The target was a DUF1311 domain-containing protein from Rhodospirillales.

Target sequence, numbered sequentially from its first residue: MFRSLAILSTFALLLATPAFAQDAQPSFDCAKASTTLEHAICSDDILSGIDADLAAIYTEALAQAADPETLRAEQRDWASQRSAACGIVPGADDDMVEISSAAHTCLIELYTARMANLAEASPVAGEVPDPARLLTGLWQLSDLIEAQDPALTGSGQKGRLIRLDRHSLSTLGGAGCAGPTLQPLAEARARPLDAEEAALIAKADAAQANSVEGVAGFCLGRLFALYLPGADGSLLVADASATYRLTRLSSGTP

Starting nanobody sequence, numbered the same way: QVKLEESGGGLVQAGRSLRLSCAASEHLLSIYSMGWFRQAPGKERESVAVIKVETGRTSYADSVKGRFTISRDNAKKTLYLQMNSLKPEDTAVYYCAAKLRSNPPSLSWGQGTQVTVSS

Modelled complex:
Amino acid sequence: MFRSLAILSTFALLLATPAFAQDAQPSFDCAKASTTLEHAICSDDILSGIDADLAAIYTEALAQAADPETLRAEQRDWASQRSAACGIVPGADDDMVEISSAAHTCLIELYTARMANLAEASPVAGEVPDPARLLTGLWQLSDLIEAQDPALTGSGQKGRLIRLDRHSLSTLGGAGCAGPTLQPLAEARARPLDAEEAALIAKADAAQANSVEGVAGFCLGRLFALYLPGADGSLLVADASATYRLTRLSSGTP
Amino acid sequence: QVKLEESGGGLVQAGRSLRLSCAASEHLLSIYSMGWFRQAPGKERESVAVIKVETGRTSYADSVKGRFTISRDNAKKTLYLQMNSLKPEDTAVYYCAAKLRSNPPSLSWGQGTQVTVSS
């Protein structure tokens, strides 16, 4: 008589916590954060997001590197110098300390420069364009063309940092979409859309006519936003709260 | 923006205990860390106790270790400081603080509550 071994499959149900737009986790465990720099990254939505983006870009560069060990050493050296480069006292386990505005700006610039260096070091393949590649990255608001959300009028929005991530988007006014579906612009134009969705397309077309390339973001089957490349490498965005223009500061992960 | 409201301060005899409370206007999950700070007359404000909201991990100033305990109740949106074996040197205005997750992150402060320890 054969005894069947009962294999207990333990499935860990990792329910993704509901993600609101701009809630990125950095490349390390924030529960274990122990330095001023780590606390600064973990408590800052933009720094957390670009830290995760850098890690993803680095992982991709590593997979394609001719000399991965040199790249690992360079990344360790870069990471170890972040605090000194930005005038942050290293090693303090004080999560109530704020970093200066200058240190914050320095970290943004340090990360975006490293992402550019890593992207240049990767072999450039003639890959088919991914809609998410147009969208993702760190952006800065350069022009507020029209505000539908009254909270956006009369305030200085220019210079605002906005991170676009294929997994989490928000309107300029703060309404979020976790897990958006990204499609080529042509799909949004071809769909039967309700009046609010059609108005969104009309706003985008009024601000930048005859756009052929672009990305439509859908949330739960409804058009959420349009992202249209401009002639100067800018991005026109039309969402329910506003129509605005972005200038890219860094690439994100596809 | 989070509003913080301290309570539970007062006059107390040395060797006795006091419990401070800090009510927050928002869910504690939007807060990265919370803490108690104190400022005695003529002195700089100093950290007393800090709690990381997500993990419950705590840290304390050396002068209060073993006597003070920081805790929170997420359901009540309330931070606590249990102060045991109070000394006259613990006399200060005690402030609740919260560090919000934002860009840039921001500190919010309560208005403070006076603790006076008589000998």

No laboratory binding data entered this account; every structure and every effect described here was computed.

The first design carried the mutations S33A in CDR1 and K52R in CDR2, and the result was predicted to be a tighter binder than the starting design. S33 had used its side chain to hydrogen-bond to the backbone of the target's D95; A33 gave that up and only packed against D95. K52 had hydrogen-bonded to the backbone of the target's C30 and A33. R52 kept the bond to C30 and added packing and a salt bridge to D95, which the binder's R57 also joined. The extra charge pairing with D95 may have outweighed the lost hydrogen bonds, though the two mutations were not separated. Both were carried forward, giving a new working design.

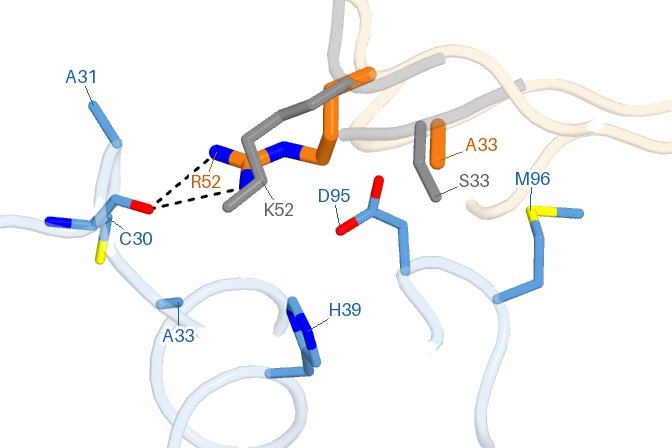
Close-up of K52R and S33A, with old side chains in gray, new ones in orange, and the target's C30, A31, A33, H39, D95 and M96 in blue. Only one of the repeated predictions is pictured each time, with dashes for its possible hydrogen bonds; the text counts only contacts that most of the models share.

The next design combined V53I and E54S in CDR2 with P104V and P105G in CDR3. As far as binding the target went, the set was predicted to be detrimental. Positions 53 and 54 had no steady target contact before or after. V104 still packed on the target's H104, as P104 had. P105, however, had packed on the target's S43 and D44, while G105 only came near E98. Nearby, the binder's R101 and N103 also lost contacts. A likely contributor was that glycine has no side chain to cover the target surface. The working design was unchanged.

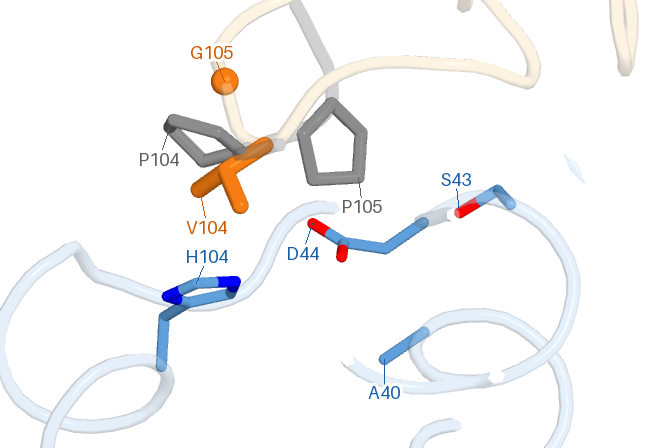
Close-up of P104V and P105G, with the target's A40, S43, D44 and H104.

P104S and S106T, both in CDR3, came next. With them in place, binding to the target was predicted to be much weaker than for the working design. P104 had packed on the target's H104; S104 made no steady contact. T106 came no closer than the edge of E98. Elsewhere the binder's Y32 lost its hydrogen bond to H39, and T55 lost its packing on A31. Serine's smaller, more polar side chain probably offered less to H104, but the losses spread well beyond that spot. Neither mutation was kept.

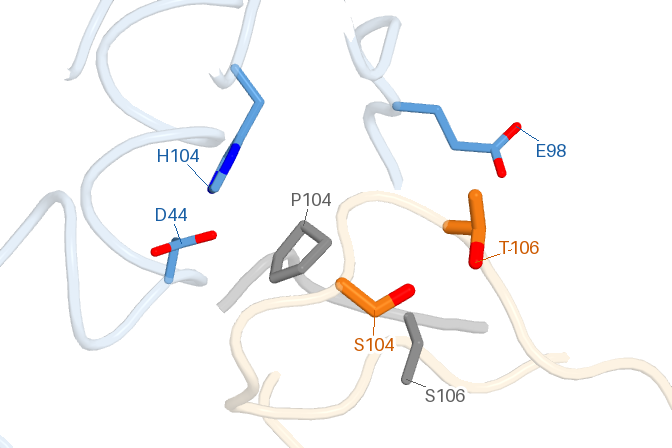
Close-up of P104S and S106T, with the target's D44, E98 and H104.

The following design paired L29S in CDR1 with P105Y in CDR3. My guess, from the predictions, was that this pair weakened binding, and by a large margin. Position 29 touched nothing on the target either way. Y105 left S43 and D44 and instead packed on the target's S101 and H104, with a hydrogen bond to H104. That looked like a gain, yet the binder's R101 lost its packing on S43, and S102 lost its backbone-to-backbone hydrogen bond with the same residue. The bulky tyrosine may have disturbed its neighbors in the loop. The working design stood.

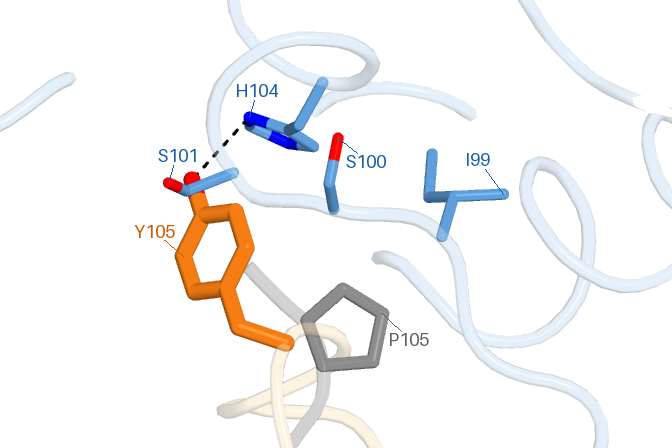
Close-up of P105Y, with the old binder laid onto the new pose and the target's I99, S100, S101 and H104.

Four mutations then came together: Y32F and A33D in CDR1, S102T and N103W in CDR3. Incorporating them was predicted to reduce affinity greatly. In the working design, Y32 hydrogen-bonded to the target's H39 and packed on C42, S43 and D95; A33 packed on D95; S102 bonded to S43 through its backbone; and N103 packed on D44 and I46 and hydrogen-bonded to H104. The variant had no reliable predicted placement, so its new contacts could not be read. One plausible problem was D33, a negative charge set close to the target's D95. The mutations were dropped.

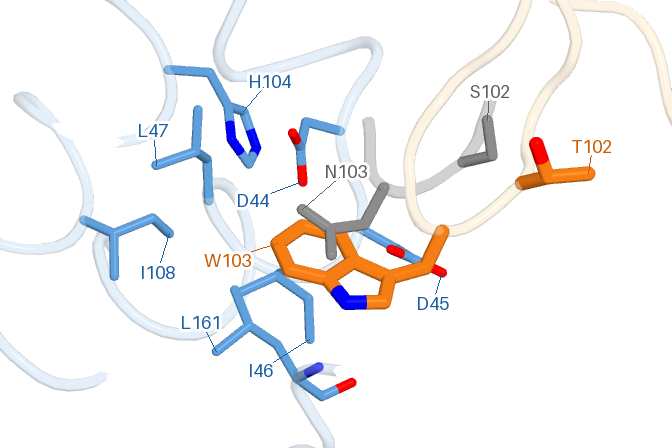
Close-up of N103W and S102T, with the variant laid onto the earlier design's pose and the target's D44, D45, I46, L47, H104, I108 and L161.

Another four followed: L29D in CDR1, V50H in CDR2, and L100N and P105L in CDR3. The resulting binder was predicted to be tighter than the working design. D29 made no steady contact, and N100, like L100, only grazed the target's S43. V50 had packed on M96; H50 kept that packing and added hydrogen bonds to D94 and D95. L105 exchanged P105's contacts with S43 and D44 for packing on S101 and H104. The binder's R101 gained a backbone-to-backbone hydrogen bond with D45, while R57 lost its salt bridge with D95. Histidine's ability to combine packing with polar contacts probably helped, but no single mutation could be credited. All four joined the working design.

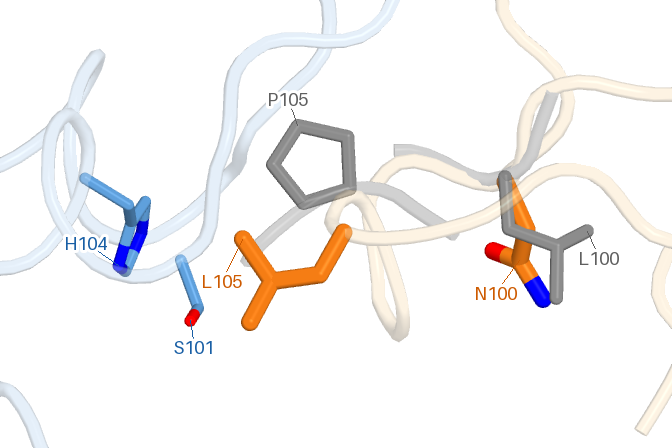
Close-up of P105L and L100N, with the old binder laid onto the new pose and the target's S101 and H104.

Y32F in CDR1 was then tried with A97I at the start of CDR3. As far as binding the target went, the pair was predicted to be detrimental. F32 still packed on the target's C42, S43 and D95, but the hydrogen bond to H39 was gone. I97 packed on M96, where A97 had only brushed it. Around them, the binder's F37 lost its packing on M96, and H50 lost its hydrogen bond to D95. Losing tyrosine's hydroxyl group fits the weaker prediction, though A97I may have contributed too. The working design was unchanged.

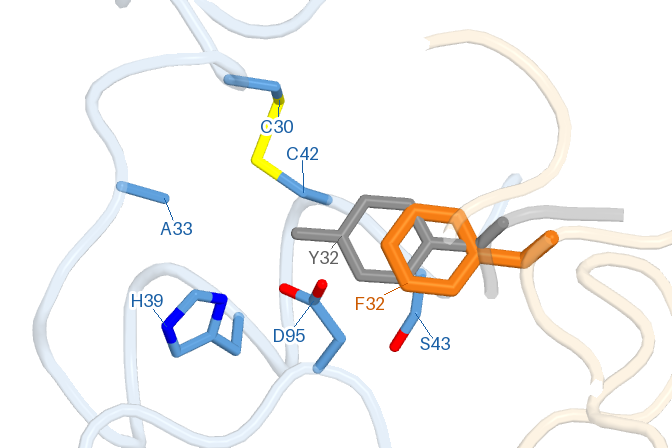
Close-up of Y32F, with the target's C30, A33, H39, C42, S43 and D95.

The next design held A33M in CDR1 and R52N in CDR2. With both in place, binding to the target was predicted to be far weaker than for the working design. A33 had packed on the target's D95 and M96; M33 kept only M96. R52 had hydrogen-bonded to the backbone of C30 and packed on D95, whereas N52 made no steady contact. The whole binder shifted, and Y32 lost its contacts with H39, C42 and S43. Asparagine is shorter than arginine and uncharged, which may explain the empty spot at 52. Neither mutation went forward.

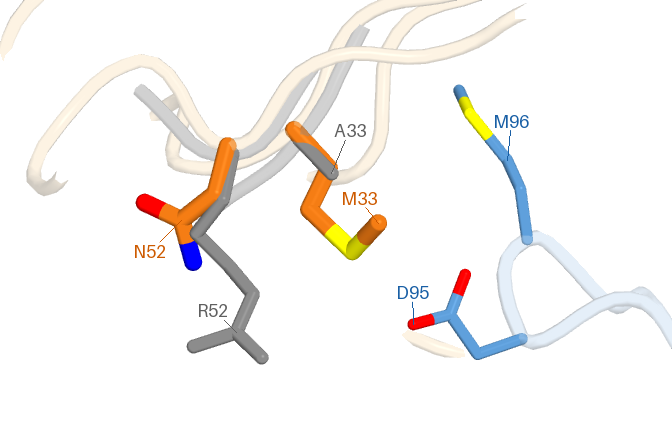
Close-up of R52N and A33M, with the old binder laid onto the new pose and the target's D95 and M96.

G35Y, at the end of CDR1, was joined by S106H in CDR3. My guess, again from the predictions, was that they weakened binding severely. G35 had sat at the edge of the target's M96, and S106 at the edge of E98. No trustworthy arrangement emerged for the variant, so the fate of those contacts is unknown. Tyrosine is far larger than glycine, and position 35 may have lacked room for it. The working design remained in place.

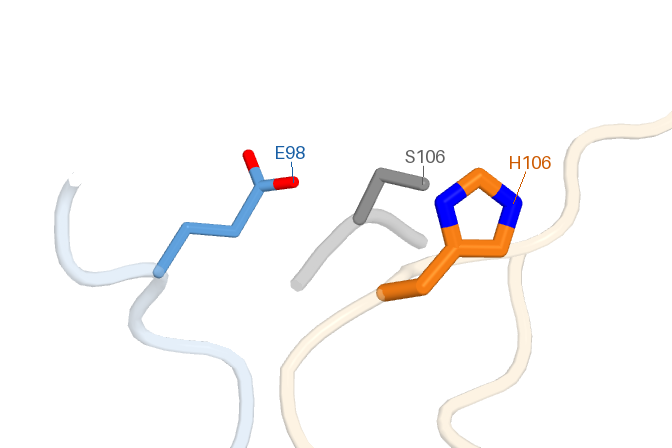
Close-up of S106H, with the variant laid onto the earlier design's pose and the target's E98.

Then came R52K in CDR2 with R101Y, L105R and S106N in CDR3. Incorporating these four was predicted to cut affinity sharply. K52 kept the hydrogen bond to the backbone of the target's C30 but lost the packing on D95. R101 had packed on S43 and D45, formed a salt bridge with D45 and bonded to it backbone to backbone; Y101 kept only the packing on S43. R105 hydrogen-bonded to S101 and still packed on H104, and N106 stayed at the fringe of E98. The likeliest cost was the lost charge pairing with D45, since tyrosine carries no positive charge. The set was rejected.

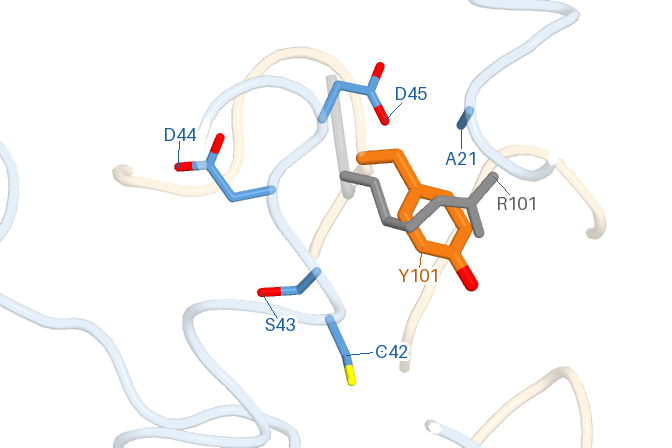
Close-up of R101Y, with the target's A21, C42, S43, D44 and D45.

The next design made the mutations Y32N in CDR1 and N100Y in CDR3. It was predicted to be a much looser binder than the working design. Y32 had bonded to the target's H39 and packed on C42, S43 and D95, while N100 had little more than a glancing contact with S43. The model could not place this variant dependably. Asparagine has no aromatic ring and is smaller, so it probably could not replace tyrosine's packing. The working design carried on as before.

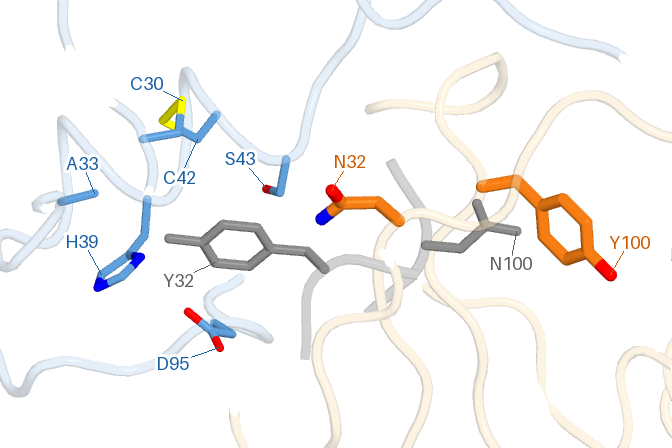
Close-up of Y32N and N100Y, with the target's C30, A33, H39, C42, S43 and D95.

S106D and L107P, neighbors in CDR3, were tested together. As far as binding the target went, they were predicted to be strongly detrimental. L107 had packed on the target's M96 and E98 and made a hydrogen bond to E98 through its own backbone; S106 had lain beside E98 with little contact. The variant's position was too uncertain to compare contacts. D106 would have brought a negative charge near the negative E98, a probable source of repulsion. Both mutations were discarded.

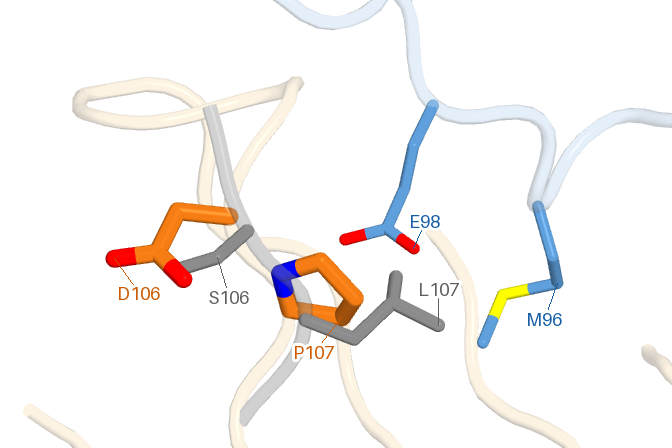
Close-up of L107P and S106D, with the variant laid onto the earlier design's pose and the target's M96 and E98.

Y32D in CDR1 was combined with A98L, R101P and L105I in CDR3. With these in place, binding to the target was predicted to be far weaker than for the working design. The mutations altered Y32's contacts with H39, C42, S43 and D95, R101's salt bridge with D45, and L105's packing on S101 and H104; A98 had barely met M96. No dependable pose was available to show what replaced them. Proline cannot supply the positive charge that R101 had offered D45, which may be part of the reason. The working design was retained.

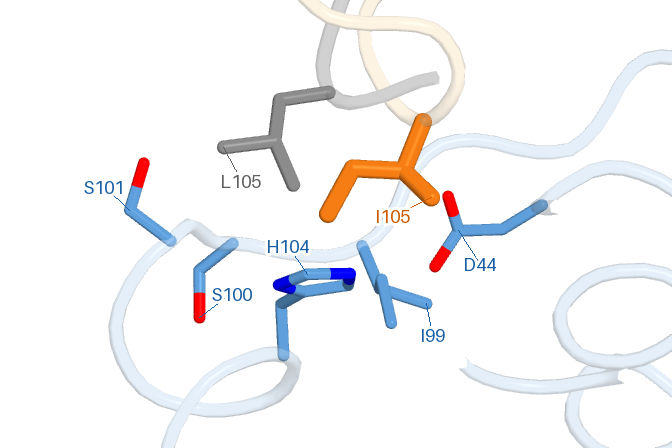
Close-up of L105I, with the target's D44, I99, S100, S101 and H104.

G35S in CDR1 and R101Y in CDR3 formed the next design. My guess, on the computed evidence, was that the pair weakened binding greatly. G35 had skirted the target's M96, and R101 had held D45 by salt bridge and backbone hydrogen bond while packing on S43. The predicted placement was too unsure to interpret. Loss of the arginine's charge opposite D45 was again a reasonable suspect, with G35S an unseparated partner. Nothing was carried forward.

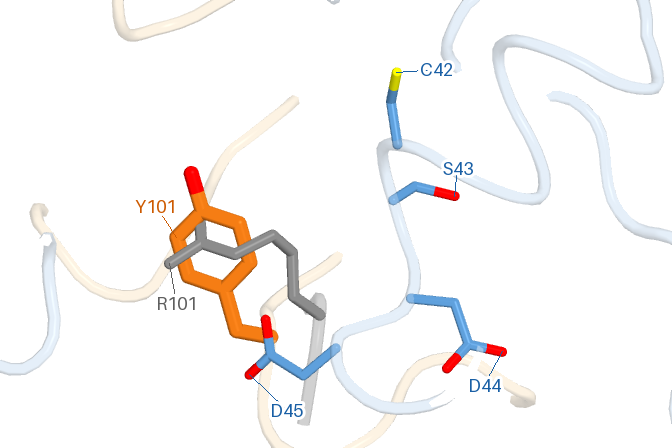
Close-up of R101Y, with the variant laid onto the earlier design's pose and the target's C42, S43, D44 and D45.

Y32D and A33F in CDR1 were joined by N100D and L105I in CDR3. Incorporating them was predicted to reduce affinity heavily. Y32 and A33 had both packed on the target's D95, with A33 also on M96; L105 had packed on S101 and H104, and N100 had grazed S43. Once more, the new contacts could not be established. D32 would have placed a negative charge near D95, a likely handicap. The working design stayed as it was.

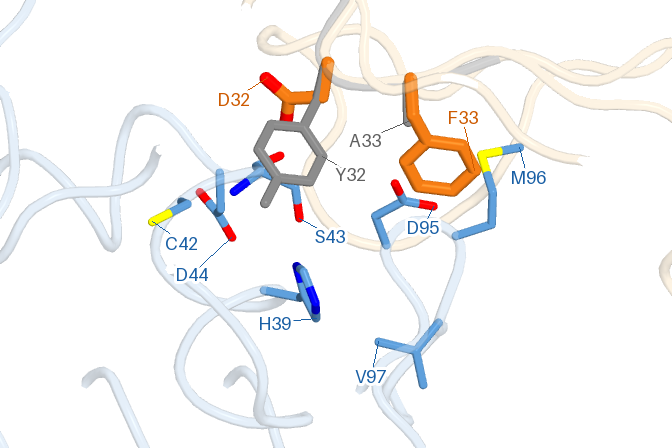
Close-up of Y32D and A33F, with the variant laid onto the earlier design's pose and the target's H39, C42, S43, D44, D95, M96 and V97.

The overall best was therefore the design carrying L29D, S33A, V50H, K52R, L100N and P105L, predicted to bind far more tightly than the starting nanobody.

Final nanobody sequence: QVKLEESGGGLVQAGRSLRLSCAASEHLDSIYAMGWFRQAPGKERESVAHIRVETGRTSYADSVKGRFTISRDNAKKTLYLQMNSLKPEDTAVYYCAAKNRSNPLSLSWGQGTQVTVSS

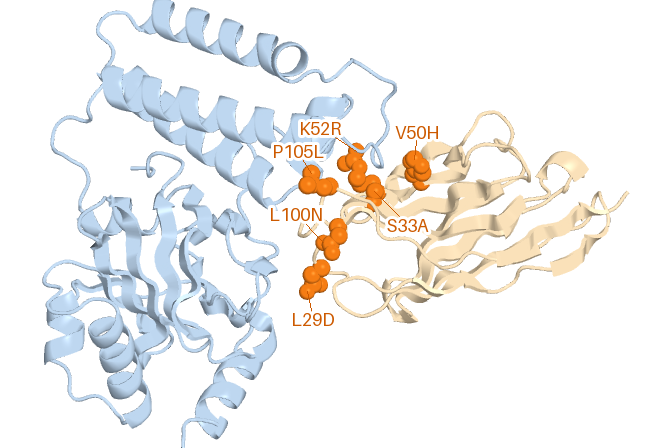
The whole final complex, with the target in pale blue, the binder in pale orange, and side chains that differ from the start shown as orange spheres.

The predictions favored a binder that answers this target's acidic loop, D93 to D95, and the neighboring M96 with positive, polar and compact side chains. In the final design R57 paired with D93, H50 bonded to D94 and D95 while packing on M96, and R52 reached the backbone of C30 and packed on D95. Arginine looked the best choice at 52, since designs with lysine or asparagine there fared worse, though always alongside other changes. At 33, small alanine was favored over aspartate, methionine and phenylalanine, with the same caution.

Tyrosine at 32 appeared valuable for joining aromatic packing to a hydrogen bond with H39; phenylalanine, asparagine and aspartate all came in weaker designs. R101 suited D45, and neither tyrosine nor proline replaced it successfully. At 105, leucine packing on S101 and H104 belonged to the best design, while glycine, tyrosine, arginine and isoleucine appeared only in weaker ones. Leucine at 107 covered M96 and E98, and proline at 104 was best left alone.

The predictions advised against adding negative charge near D95 or E98, giving up the arginine opposite D45, or adding a side chain at G35. Because every design changed several residues at once, these are leanings about single positions, not proofs.